The target is a DUF2147 domain-containing protein from Pseudomonadota. The site addressed here consists of strands and loops in which hydrophobic side chains lie alongside charged ones.

Target sequence: MRAIQTFALLAAILPSLALAQASPVGRWKTIDDETGKVKSIVEITESGGKLRGQVVEILQSDRGPNPTCDKCKGANKDKPIKGMTILWDLVQGGDGWEGGTILDPAKGKTYRSKAKLIDANRLGVSGCVAFICREQVWVRE

The binder is a nanobody (VHH) of 114 residues, which starts as: QVQLVETGGGLVQPGGSLRLSCTASGFTVEKYHMTWYRQAPGKQRELVAVIYPYTGRTNYTDSVRGRFTISRDNTKNMVYLQMNSLKPEDTAVYYCNVFMDDSWGQGTQVTVSS

Co-folded model of the target and the binder:
Amino acid sequence: MRAIQTFALLAAILPSLALAQASPVGRWKTIDDETGKVKSIVEITESGGKLRGQVVEILQSDRGPNPTCDKCKGANKDKPIKGMTILWDLVQGGDGWEGGTILDPAKGKTYRSKAKLIDANRLGVSGCVAFICREQVWVRE
Amino acid sequence: QVQLVETGGGLVQPGGSLRLSCTASGFTVEKYHMTWYRQAPGKQRELVAVIYPYTGRTNYTDSVRGRFTISRDNTKNMVYLQMNSLKPEDTAVYYCNVFMDDSWGQGTQVTVSS
């Protein structure tokens, strides 16, 4: 019958579900600034209104197939980077997510972090020191 | 290998001007957040200014805003810090650096004294 009308309602709803619910939650490719290649996959999850990001795959590494955080301090010292939480405590605020911390496992250093969806498939993730922020664009898997 | 050489420091009177230069090798300055830091005797190194990759947008710590200007010359692969209206509290060793990088040059001494 007029299945076109029913299909049009489903089409308007189904495509918009991803856009209407676009969020930082999900799996993200991190890009090496030097080579342009995918370096790792980070999975962002939400619990208690806070985001956390965990490295779930290593795709490129100058330190062999199973790099560790040899420059980290505390609990992350010498732990495998695969499986490591590198982003945490982001909460919604401003035009995105803020108040978090990001770990650079190559240097073992943490930075204040914020994040903003550029669009459904691109996440701007920033590390900040004082008044300077450096943004990297992660691409949804 | 990343290398950074700072020049242009010196002794100036309060109210004077200096222009610092940073010659970079081993990378292209346009691609990175280029920064100036300073370190006064007995104090920790502090961020002074940044120029952002490609766009060339700039930012400054509050104590130098309106007096200092960071710039770059992409054809010479150089970064500059124009320092105007200098004050005794600007006395420090000045360093250029790639933001979040651990490699430091020798710096250049700026002394503001009457």

All structures and binding outcomes described here are computed by structure prediction, and none is measured in the laboratory. Residues are numbered sequentially along each chain, without an antibody numbering scheme.

In the starting model, the target's hydrophobic V129, F131 and I132 are covered by binder residues from the framework (L47, T61), CDR2 (V50, N59) and CDR3 (F99). The binder's Y32, H33, M100 and D102 add polar links to target E34, C133, K107 and K109, respectively. Each step mutates the running best, initially the starting design, and its mutations are carried forward only if the prediction improves.

Step 1 makes H33->D in CDR1, where the histidine hydrogen-bonds to the backbone of target C133 and rests against target R134. Following H33->D, the target is predicted to be bound far worse than by the running best. The variant has no reliable placement on the target. Although aspartate could in principle pair with arginine, it probably cannot replace the surface that a ring presents here.

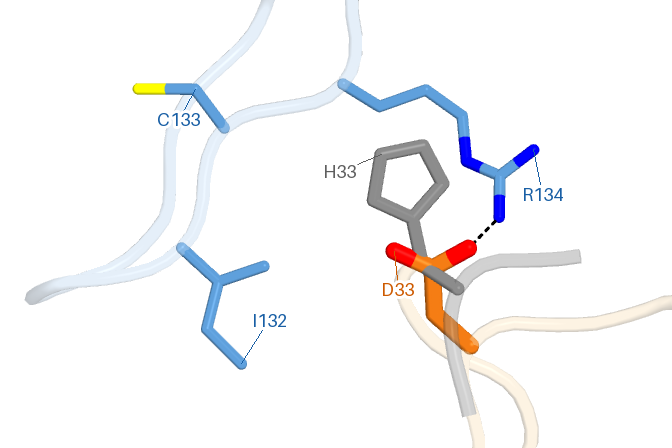
H33->D is shown beside target I132, C133 and R134, with the old side chain gray, the new one orange and target residues blue. Dashes in these pictures mark polar contacts in a single prediction; the text follows the consensus of the predictions, so the two can differ.

Step 2 combines Y52->S and N59->K in CDR2. The tyrosine only grazes target F131, I132 and C133, while the asparagine lies against F131. If this pair is applied to the binder, binding is expected to fall sharply, and the modelled complex is too uncertain to assign new contacts. Removing a ring or placing a charge beside the hydrophobic patch could each be costly, but the step does not separate them.

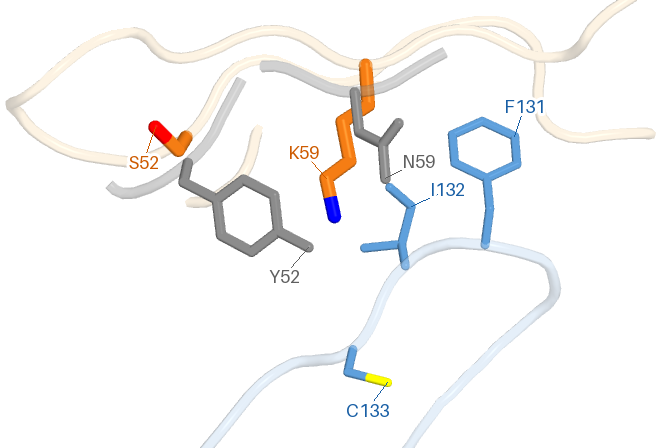
N59->K and Y52->S are shown with target F131, I132 and C133.

Step 3 introduces M100->E in CDR3. The methionine contacts target Y111, G127 and R134, and its backbone hydrogen-bonds to target K107. With M100->E, predicted binding goes down steeply, and no convincing arrangement of the two chains emerges. Despite the basic target residues nearby, this spot seems to call for a nonpolar side chain, and burying a carboxylate would be expensive.

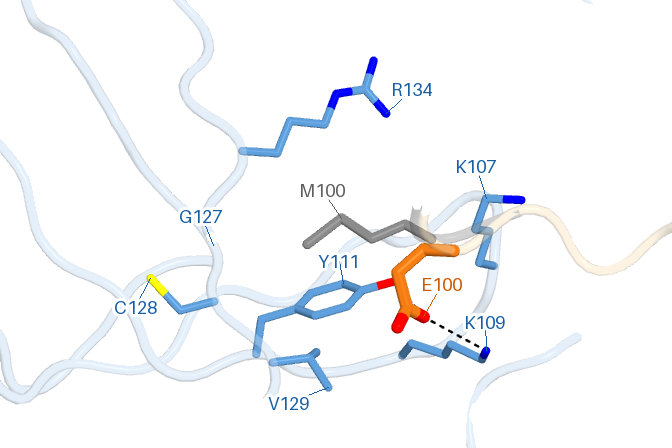
M100->E is shown among target K107, Y111, G127, V129 and R134.

Step 4 pairs Y52->L in CDR2 with D102->E in CDR3. The tyrosine brushes target F131, I132 and C133, and the aspartate forms a salt bridge with target K109. Together the mutations greatly weaken predicted binding, leaving the binder's position unresolved. Leucine remains hydrophobic and glutamate remains acidic, so altered shape or reach may be responsible, at either position or both.

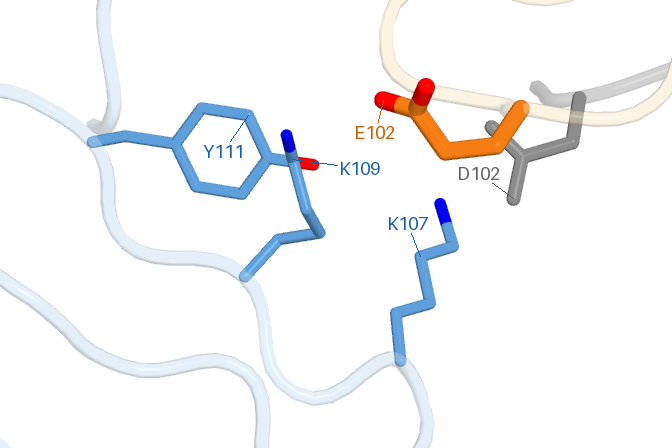
D102->E is shown with target K107, K109 and Y111.

Step 5 makes N59->L, replacing the CDR2 asparagine that sits against target F131. As a variant of the running best, N59->L is modelled as a much weaker binder, with no dependable bound geometry. Leucine would ordinarily suit a phenylalanine neighbour, so the contacts do not explain this result.

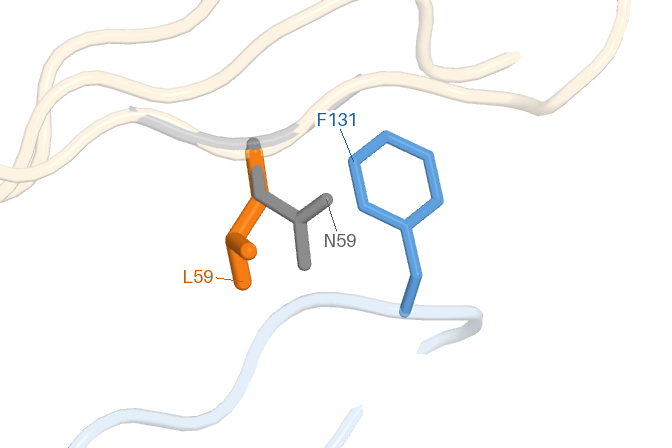
N59->L is overlaid on the earlier design's pose, next to target F131.

Step 6 introduces F99->Y in CDR3, where the phenylalanine touches target V129, I132, C133 and R134. Once F99->Y is made, the computed interaction is severely undermined, and new contacts cannot be read with confidence. The only addition is a hydroxyl, which suggests that the space around the ring is too tight or too nonpolar to accept it.

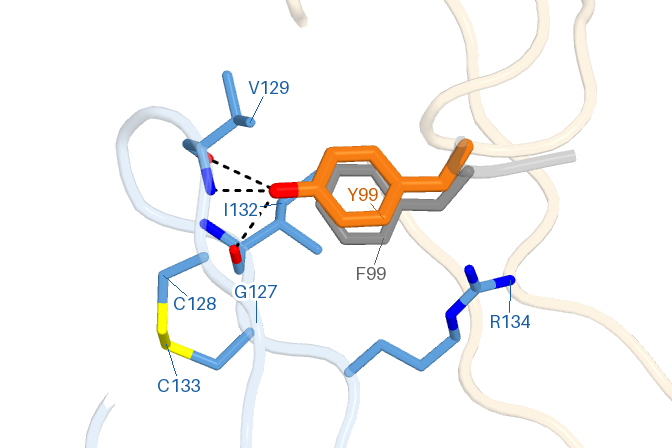
F99->Y is shown with target V129, I132, C133, R134 and their neighbours.

Step 7 makes Y52->D alone, replacing the CDR2 ring that skims target F131, I132 and C133. After this mutation, the target is predicted to be held far less well than by the running best, and no trustworthy complex forms in the model. Such light contacts hardly account for so large a loss. The ring may shelter the hydrophobic patch or support the binder's own loop.

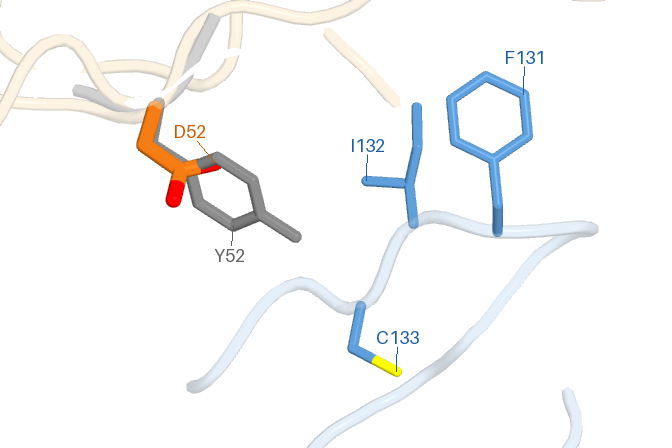
Y52->D is shown near target F131, I132 and C133.

Step 8 makes F99->P, at the CDR3 residue that meets target V129, I132, C133 and R134. If proline is placed here, binding is expected to drop heavily. The model gives no credible docking. Proline both removes the aromatic surface and constrains the backbone, so it may also disturb the neighbouring binder residue M100.

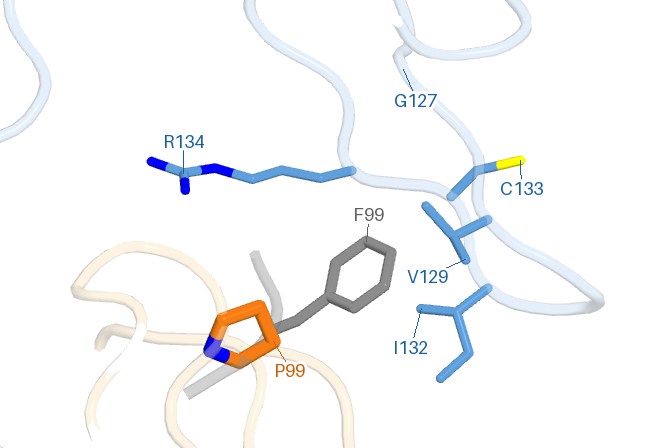
F99->P is overlaid on the earlier design's pose, with target G127, V129, I132, C133 and R134.

Step 9 introduces T35->L in CDR1, where the threonine makes only marginal contact with target I132. What happens to predicted binding is a large decline, with the binder's orientation left uncertain. One possibility is that the larger leucine intrudes on the space that target I132 occupies.

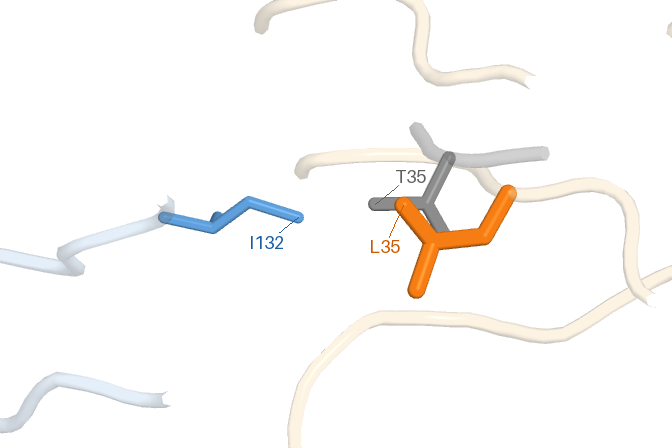
T35->L is shown beside target I132.

Step 10 makes D102->Q, replacing the CDR3 aspartate that pairs with target K109. D102->Q weakens computed binding by a wide margin and yields no reliable interface. A neutral amide cannot form the salt bridge and apparently offers nothing to compensate for it in this design.

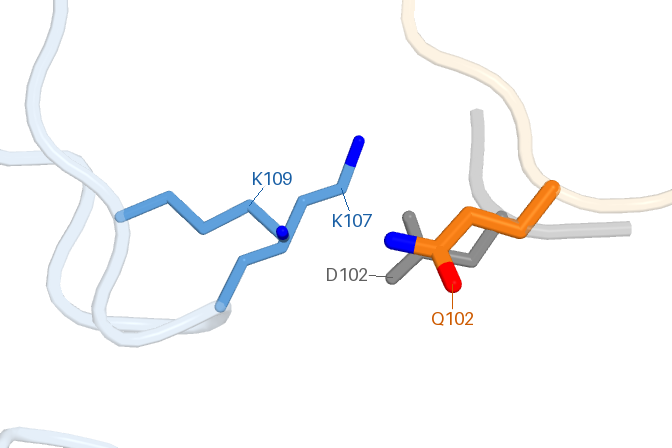
D102->Q is shown with target K107 and K109.

Step 11 combines H33->W in CDR1 with Y54->G in CDR2. The histidine bonds to the backbone of target C133 and leans on R134, whereas the tyrosine has no persistent target contact. The double mutant is predicted to be a stronger binder than the running best, and both mutations are carried forward.

The new W33 lies across target I132, C133 and R134, without the hydrogen bond. Elsewhere, binder L47 gains contact with target A130, binder N59 with target I132, and binder M100 with target V129. The hydrogen bond from binder Y32 to target E34 and the salt bridge from binder D102 to target K109 are lost. Broader nonpolar packing seems to outweigh these polar losses, although the tryptophan's contribution cannot be separated from any effect of glycine on CDR2.

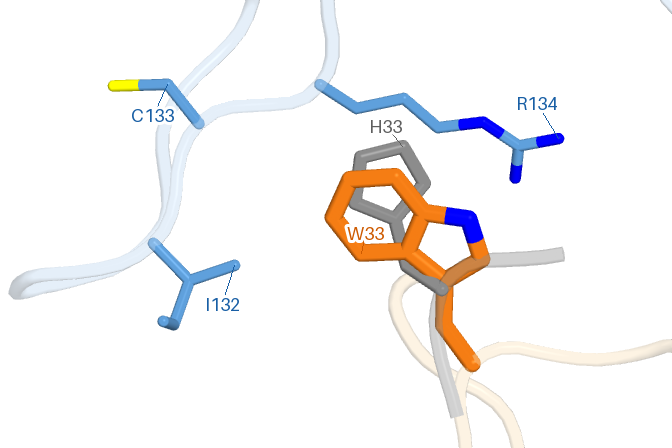
H33->W is shown with target I132, C133 and R134.

Step 12 makes D102->W in CDR3. In the running best, the aspartate still touches target K109 but no longer forms a salt bridge. Once D102->W is made, the modelled interaction is strengthened, and this variant becomes the running best. The tryptophan contacts target K109, Y111 and V129 and hydrogen-bonds to Y111. An indole probably suits this spot because it can cover the lysine's aliphatic stem and the nearby nonpolar surface while also offering a hydrogen-bond donor.

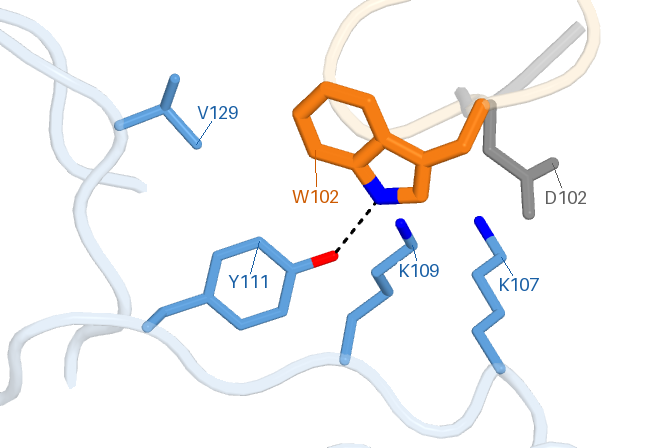
D102->W is shown with target K107, K109, Y111 and V129.

Step 13 pairs F99->L with W102->F in CDR3. Binder F99 now touches target V129, I132 and R134, while binder W102 engages target K109, Y111 and V129. Following these mutations, the target is expected to be bound far worse than by the running best, and no well-defined complex results. Both side chains shrink and the indole's donor disappears, so either mutation could contribute.

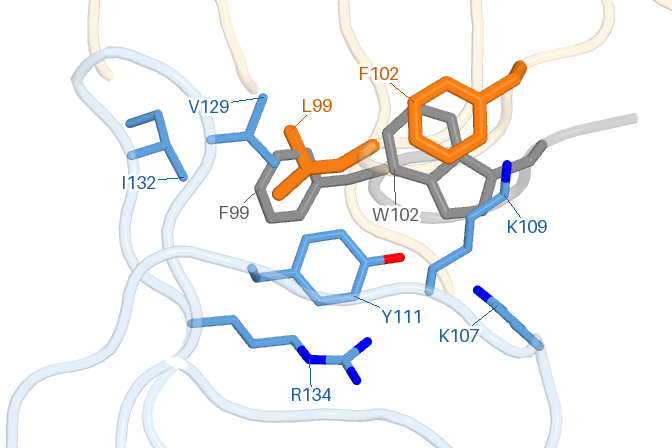
W102->F and F99->L are shown with target K109, Y111, V129, I132 and R134.

Step 14 combines N59->H in CDR2 with F99->Y in CDR3. The asparagine rests on target F131 and I132, and the phenylalanine on target V129, I132 and R134. If both mutations are applied, predicted binding goes down markedly, with no secure placement of the binder. F99->Y was damaging alone in step 6 and may suffice here, which leaves the histidine's effect unknown.

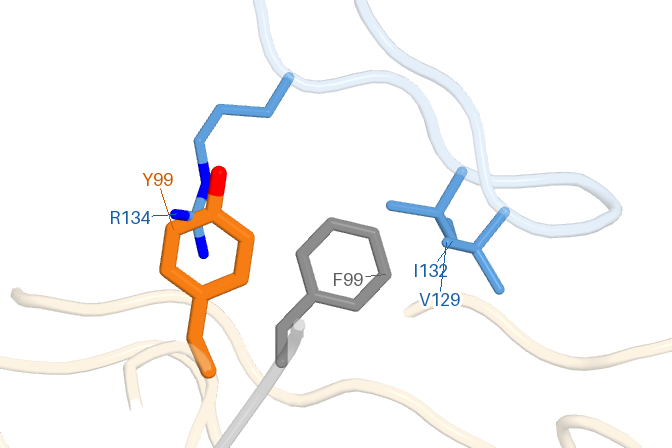
F99->Y is overlaid on the earlier design's pose, with target V129, I132 and R134.

Step 15 introduces M100->Q in CDR3. The methionine lies against target Y111, G127, V129 and R134, with its backbone bonded to target K107. With M100->Q, computed binding falls a long way, and the new contacts are indeterminate. Glutamine is uncharged and similar to methionine in length, so this result and step 3 together point to polarity as the likely problem.

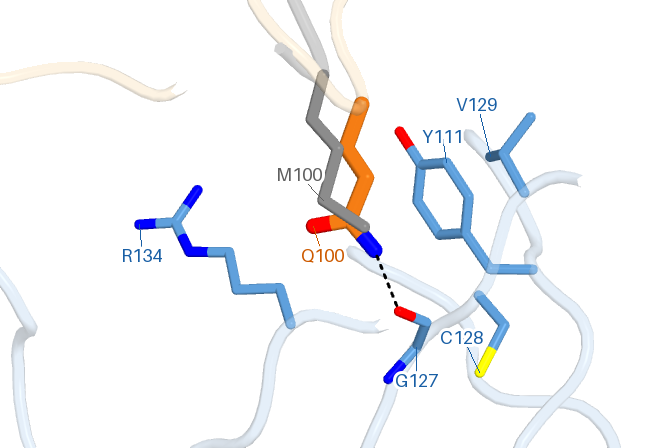
M100->Q is shown with target Y111, G127, C128, V129 and R134.

Step 16 makes W33->Y in CDR1, where the tryptophan spans target I132, C133 and R134. W33->Y weakens predicted binding, so the tryptophan stays. The tyrosine keeps only the contact with target R134, while binder Y32 regains its hydrogen bond to target E34. The smaller ring appears to cover too little of the strand, and the recovered bond does not make up the difference.

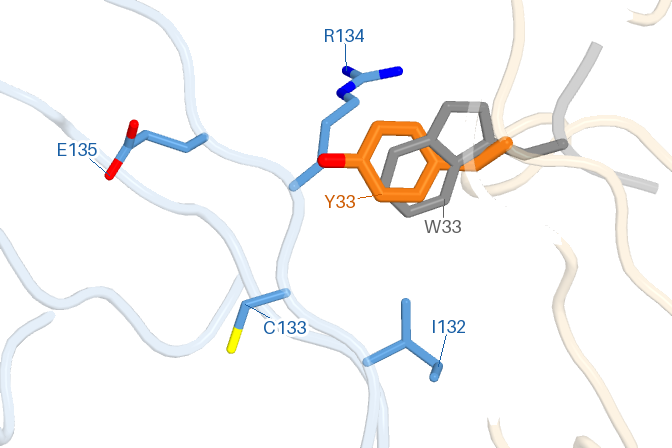
W33->Y is shown with target I132, C133, R134 and E135.

Step 17 makes F99->L alone, replacing the CDR3 ring set against target V129, I132 and R134. Relative to the running best, this variant is modelled as a much weaker binder and lacks a clear binding mode. Hydrophobicity alone seems insufficient without the size and flat shape of phenylalanine. This mutation could also account for step 13, so the effect of W102->F remains open.

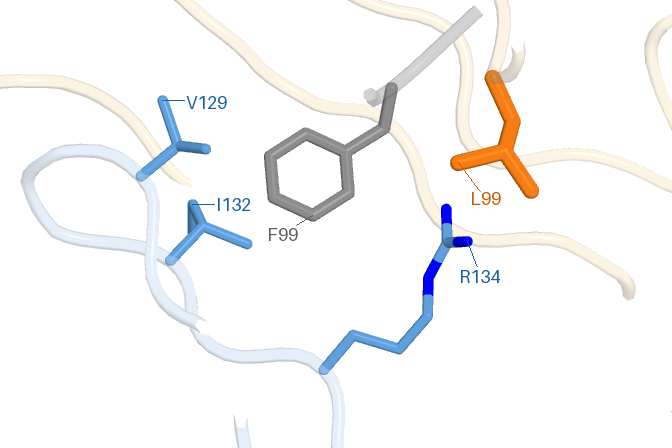
F99->L is overlaid on the earlier design's pose, beside target V129, I132 and R134.

Step 18 introduces P53->N in CDR2, where the proline makes no lasting contact with the target. Once P53->N is made, the predicted interaction is strengthened, and the mutation is kept. The asparagine has no consistent target contact either, but the hydrogen bond between binder Y32 and target E34 returns. The benefit is presumably indirect, perhaps because removing the proline lets CDR2 and the adjacent CDR1 settle differently.

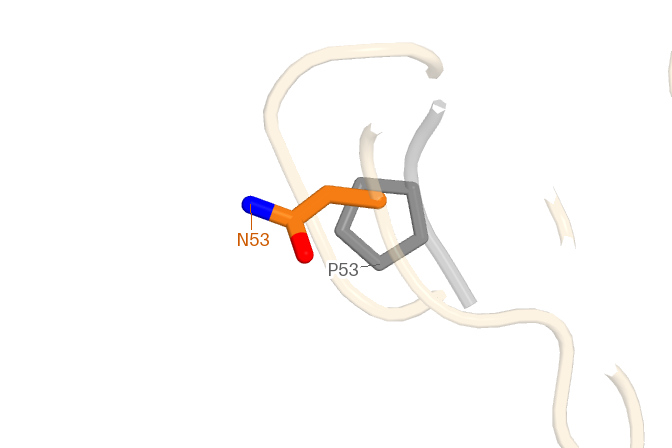
P53->N is shown with no target residue close enough to be drawn.

The design from step 18 is the best overall and carries H33->W, P53->N, Y54->G and D102->W. It is predicted to bind far better than the starting design, although confidence in its modelled interface is only moderate.

Final sequence: QVQLVETGGGLVQPGGSLRLSCTASGFTVEKYWMTWYRQAPGKQRELVAVIYNGTGRTNYTDSVRGRFTISRDNTKNMVYLQMNSLKPEDTAVYYCNVFMDWSWGQGTQVTVSS

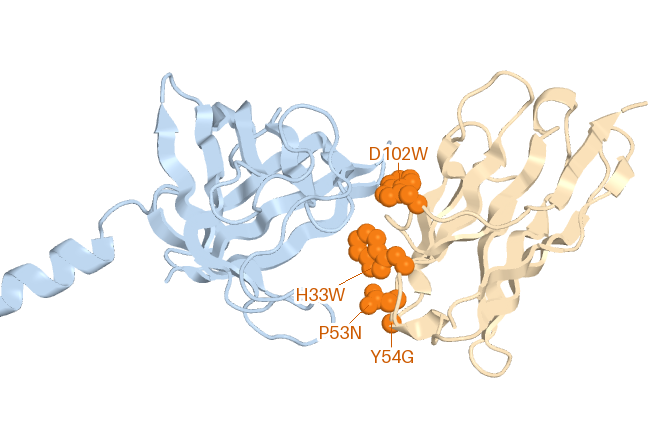
The whole final complex is shown with the target pale blue, the binder pale orange and the side chains that differ from the start as orange spheres.

For this target, the predictions favor a binder that covers the site with large, well-fitted, mostly nonpolar side chains. In CDR3, they favor phenylalanine at 99 against target V129, I132 and R134; methionine at 100 against target Y111, G127 and V129, with its backbone bonded to K107; and tryptophan at 102 against target K109, Y111 and V129. In CDR1, tryptophan is preferred at 33, along target I132 to R134, and binder Y32 supplies a hydrogen bond to target E34. The binder's L47, V50, Y52, N59 and T61 complete the interface around target A130, F131 and I132, while binder positions 53 and 54 lie outside the contact surface and can accept change.

The predictions argue against polar replacements for binder M100, against tyrosine, leucine or proline at 99, and against aspartate or tyrosine at 33. They also disfavor aspartate at 52, even though the tyrosine there touches the target only lightly. Acidic side chains introduced near the target's basic residues bring no predicted gain, and neither does indiscriminate hydrophobicity, since the smaller threonine at binder position 35 and asparagine at 59 are both strongly preferred to leucine.